# Nanobody variants against a DUF6429 domain-containing protein

Target, a bacterial DUF6429 domain-containing protein: MSEPEIDTDRIDEAVLALMFLTLHREYDEDWSPWRAWKSFDWDALGRLHGQDLIHDPVNKAKSVVLTAEGRQRCEDAFYRLFGKGEG

Starting nanobody, numbered sequentially along the chain: EVQLVESGGGLVQPGRSLTLSCAASGFTFSTALSGWYRQAPGKQRELVAAIFLLLTEYADSVKGRFTISRDNAKNSIYLQMNSLRPEDTALYYCAAKLLGRLEFYWGQGTQVTVSS

All structures here are computer models, and the effects on binding are predicted from them rather than measured.

## CDR2 and the base of CDR3

The first candidate, F52N+K97I, is predicted to bind worse than the starting nanobody, which serves as the reference. In the reference, binder F52 in CDR2 rests against target L21, T22 and W37, while binder K97 in CDR3 hydrogen-bonds to the backbone of target F20 and touches L23. The candidate cannot be placed reliably on the target, and the loss cannot be assigned to either substitution.

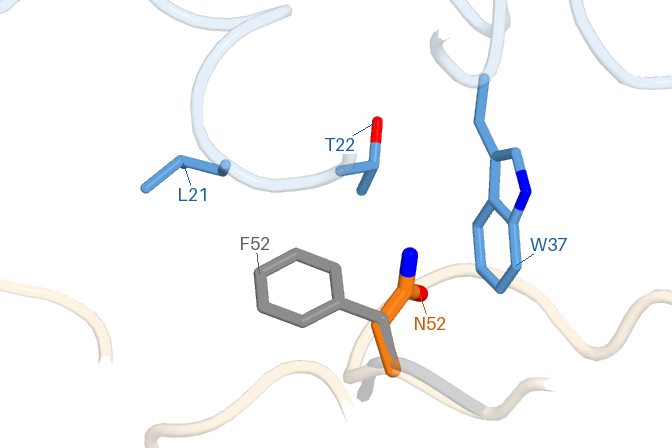
F52N, overlaid on the reference pose, with the old side chain gray, the new one orange and target L21, T22 and W37 blue. Here and below, any dashes link polar atoms that lie close in one sampled model; the text counts only contacts that most of the models share.

With F52S alone, the binder's predicted hold on the target loosens. No dependable pose emerges, but a small, polar serine probably cannot cover the largely nonpolar patch that the phenyl ring occupies.

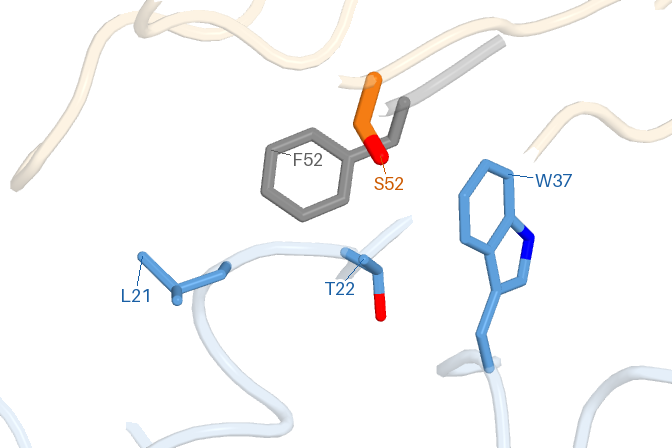
F52S beside target L21, T22 and W37.

The L55F+K97I complex is modelled as less tight than the reference. Binder L55 originally leans on target W37, and isoleucine at 97 has no amine to offer the target backbone. Either substitution could be responsible, and the new contacts are uncertain.

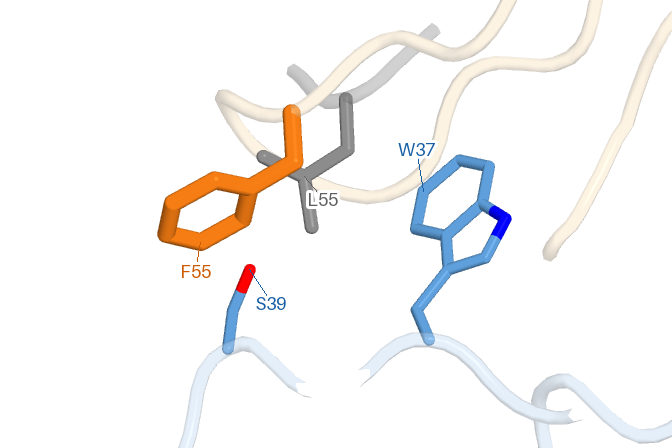
L55F beside target W37 and S39.

K97L seems to diminish predicted affinity. Its pose is unresolved, but this candidate isolates the lysine. Leucine keeps a hydrocarbon chain while giving up the charge and the hydrogen bond to target F20, which suggests that nonpolar contact alone is insufficient here.

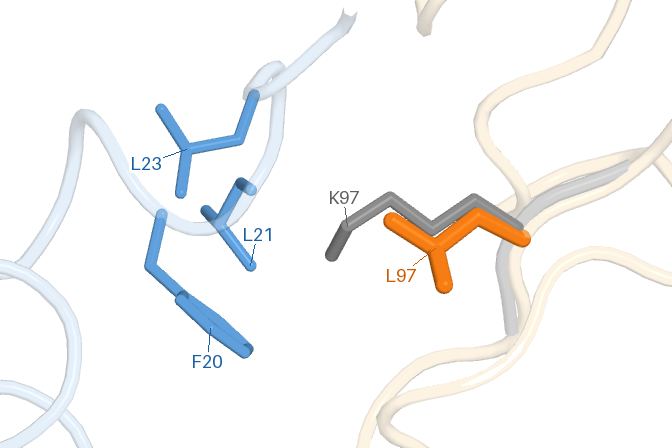
K97L, overlaid on the reference pose, with target F20, L21 and L23.

## CDR1 and CDR2 around target H24 and W37

Built from the same reference, L33P is the weaker binder in the prediction. Binder L33 in CDR1 sits against target T22, H24 and W37. The candidate has no trustworthy pose, though proline's shorter reach and constrained backbone could both disturb that packing.

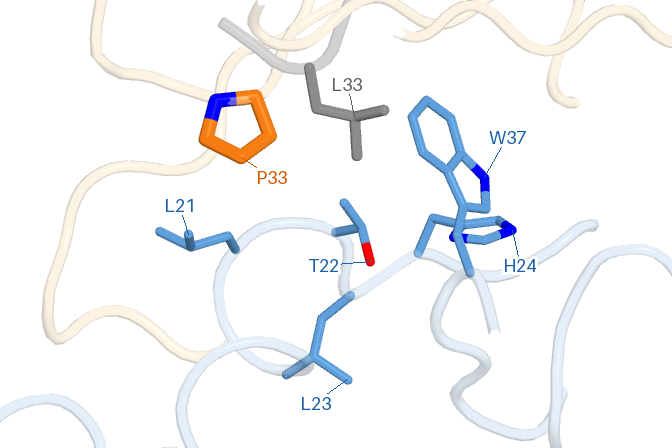
L33P among target L21, T22, L23, H24 and W37.

The L33F candidate is predicted to bind the target better, and it becomes the reference. Phenylalanine meets the same target residues as leucine: T22, H24 and W37. Its broad, flat ring plausibly fits the histidine and tryptophan surfaces more fully.

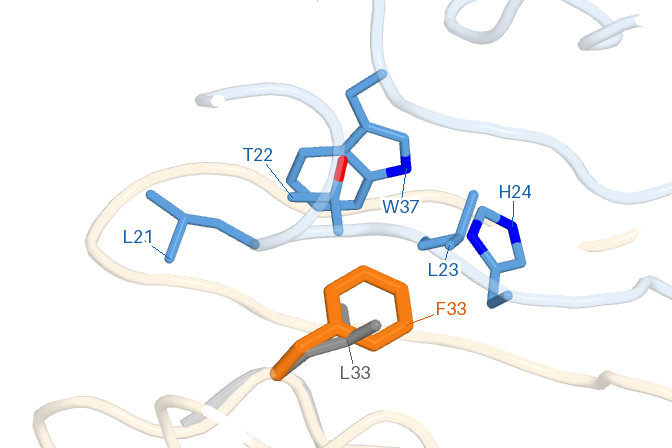
L33F among target L21, T22, L23, H24 and W37.

With F33R, the modelled hold on the target loosens sharply. Where arginine would settle is unclear, but it brings a flexible, charged side chain to a site that accommodates a neutral ring. Lost packing and the cost of burying a charge are both likely penalties.

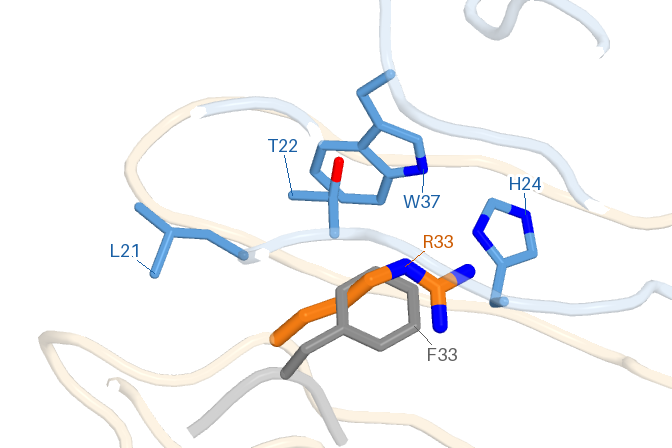
F33R near target L21, T22, H24 and W37.

The E57D complex is computed to be tighter than the reference, so this CDR2 substitution is carried forward with F33. Glutamate hydrogen-bonds to target H24 and W37 and also lies against W37. The shorter aspartate gives up both bonds and rests on target W37 and K62, while binder A50 gains contact with W37. A closer fit may outweigh the lost bonds.

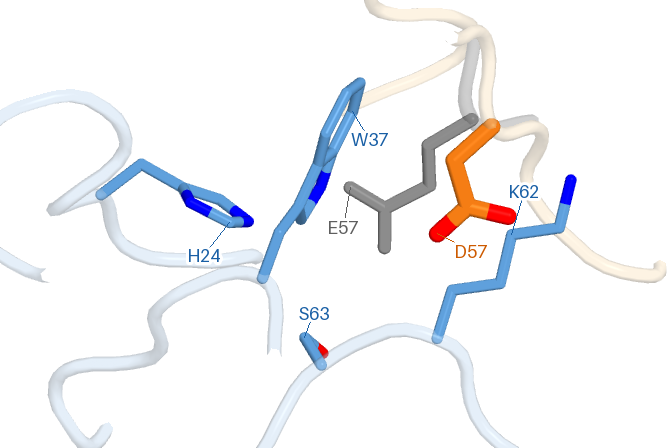
E57D with target H24, W37, K62 and S63.

The reversion F33L appears to lower predicted affinity. Leucine still reaches target T22, H24 and W37, so the identity of the partners does not explain the difference. The preference for phenylalanine holds with either acidic residue at binder position 57, consistent with better filling of this site.

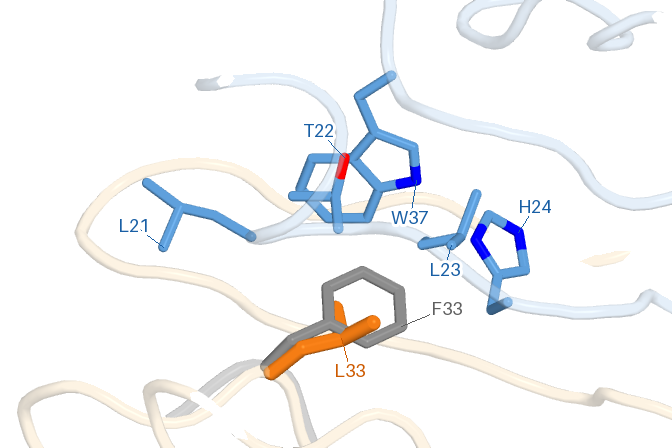
F33L among target L21, T22, L23, H24 and W37.

Made from the reference, F33W+F52L is expected to be a far weaker binder. Tryptophan at 33 retains target T22, H24 and W37, whereas leucine at 52 keeps W37 but loses L21 and T22. The uncovered patch may account for the drop, although crowding by the larger ring cannot be excluded.

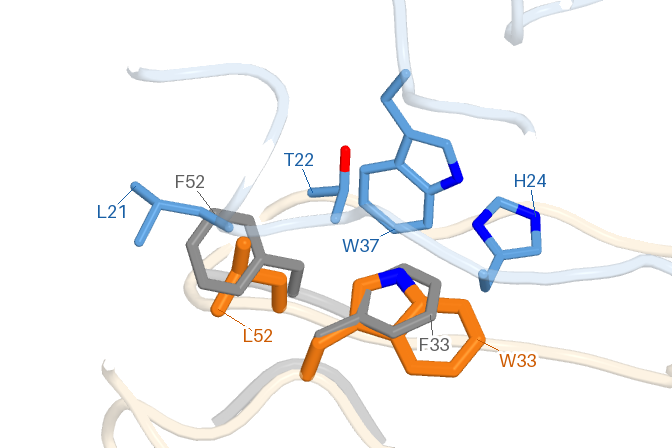
F33W+F52L with target L21, T22, H24 and W37.

## CDR2 near target S39 and K62, and the CDR3 loop

The L55V candidate is predicted to bind about as well as the reference, which stays in place. Valine preserves leucine's contact with target W37, although binder A50 loses its own. Position 55 apparently tolerates a somewhat smaller nonpolar side chain.

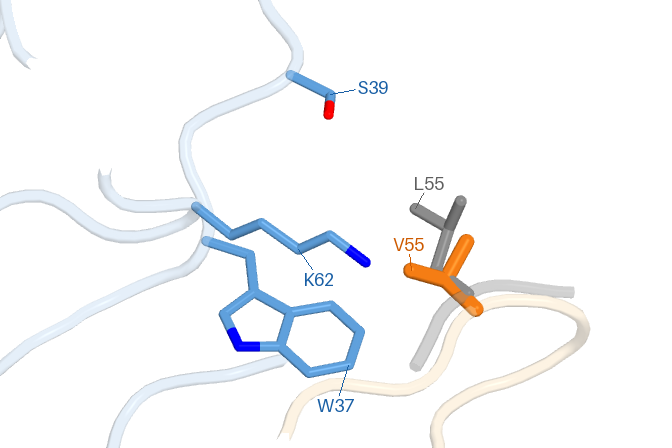
L55V beside target W37, S39 and K62.

With L55G+L99T, the computed hold on the target becomes much looser. Glycine at 55 only grazes target W37. In CDR3, binder L99 just brushes target L21 and F78, and threonine keeps only the faint L21 contact.

Elsewhere, binder F33 loses target T22 and W37, binder A50 loses W37, and binder F52 gains target H24. This suggests a wider shift in packing around the tryptophan, which cannot be pinned on either substitution alone.

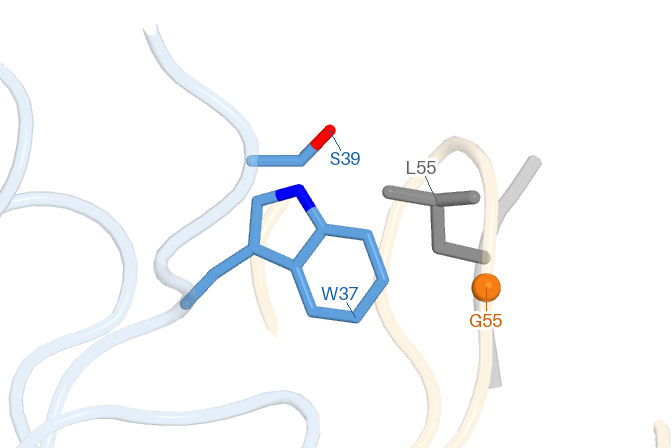
L55G beside target W37 and S39.

The K97F complex is predicted to be far less tight than the reference. No reliable pose is available, but a phenyl ring cannot reproduce lysine's hydrogen bond to the backbone of target F20. Its rigid bulk may also fit poorly beside target L23.

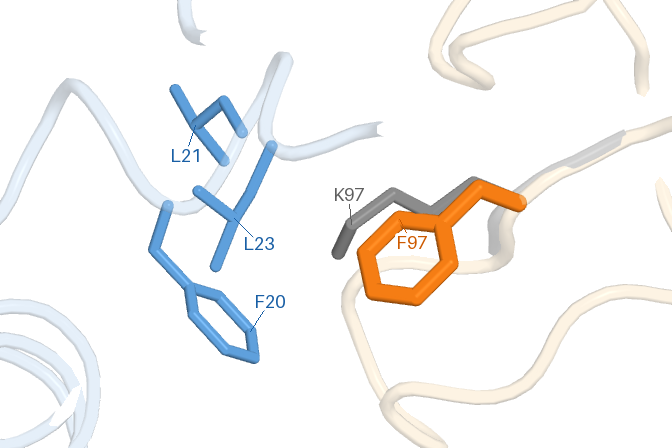
K97F, overlaid on the reference pose, with target F20, L21 and L23.

L55E+E103P seems to enhance predicted affinity, and both substitutions enter the reference. Glutamate at 55 still lies against target W37, and adds a hydrogen bond to S39 and a salt bridge with K62. Binder A50 loses its contact with target W37, and binder T56 loses its backbone hydrogen bond to target K62.

Position 103 in CDR3 makes no persistent target contact before or after. The new polar bonds are a plausible source of the gain, but proline could also influence the loop's shape, and neither substitution is tested alone.

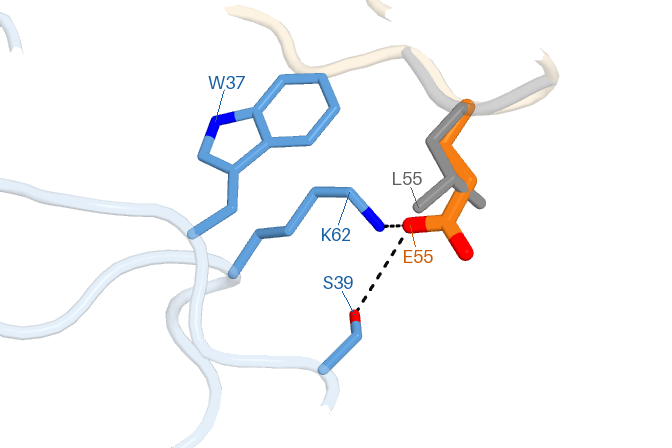
L55E beside target W37, S39 and K62.

Derived from this new reference, T31N+E55G is modelled as the weaker binder. Neither threonine nor asparagine at CDR1 position 31 steadily engages the target. Glycine at 55 gives up the bonds to target S39 and K62 and scarcely reaches W37, while binder W106 loses contact with target D28. The contacts point toward position 55, though an effect of T31N remains possible.

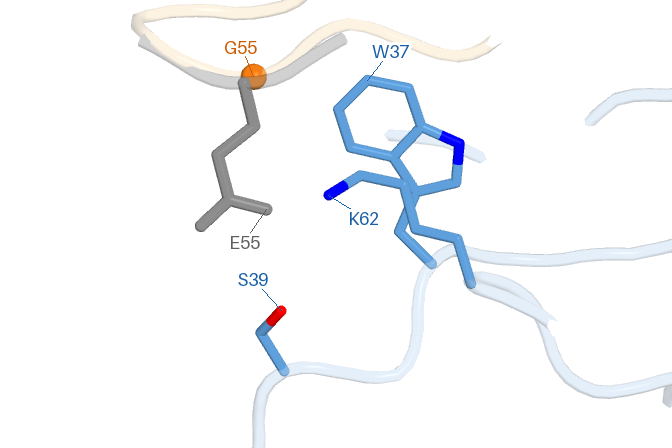
E55G beside target W37, S39 and K62.

The D57L candidate is predicted to bind worse and is not kept. Leucine touches target W37 and K62 as aspartate does, but binder E55 loses its hydrogen bond to target S39, even as binder K97 gains packing against target F20. Since glutamate also trails aspartate here, the position may favor a side chain that is both short and acidic.

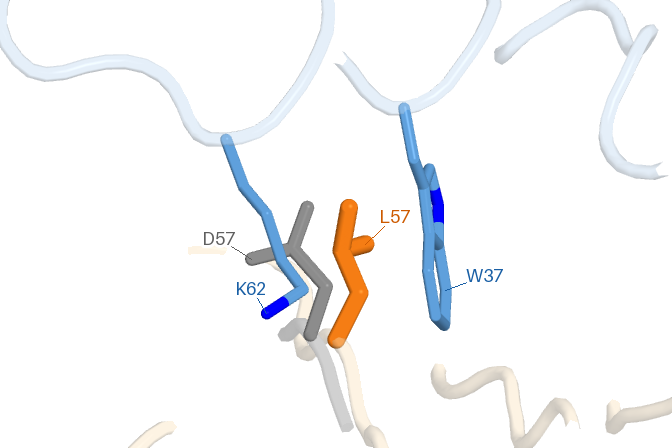
D57L beside target W37 and K62.

## The whole interface

The best design overall is L33F+L55E+E57D+E103P. It is predicted to bind far better than the starting nanobody, and its interface is modelled with confidence.

Final sequence: EVQLVESGGGLVQPGRSLTLSCAASGFTFSTAFSGWYRQAPGKQRELVAAIFLLETDYADSVKGRFTISRDNAKNSIYLQMNSLRPEDTALYYCAAKLLGRLPFYWGQGTQVTVSS

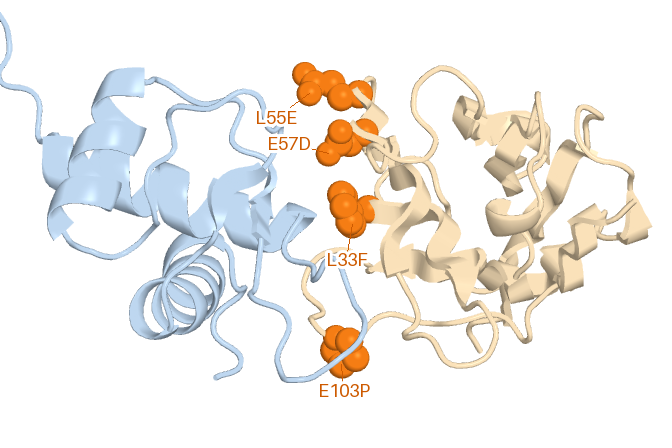
The final complex, with the target pale blue, the binder pale orange and the side chains that differ from the start as orange spheres.

The predictions favor a binder that surrounds target W37 and the nearby L21 to H24 stretch with well-fitted rings. Phenylalanine is preferred at binder position 33 over leucine and arginine, and proline trails leucine. Every candidate replacing binder F52 fares worse, though only serine is tested alone.

Toward target S39 and K62, the models favor acidic CDR2 side chains: a short aspartate at 57 and, alongside P103, a glutamate at 55. In CDR3 they favor lysine at 97, probably for its bond to the target backbone.

Other modelled contacts are untested by substitution. Binder Y37, Q44 to L47 and W106 engage the target loop from R25 to E29, partly through backbone hydrogen bonds. Binder G100 hydrogen-bonds to target Y79, binder L102 covers target F20, L23 and W34, and binder F104 meets target H24.

The predictions argue against shrinking binder F52, putting arginine or proline at 33, or making 57 or 97 nonpolar. Glycine at 55 and tryptophan at 33 also warrant caution, although each appears only in combination with another substitution.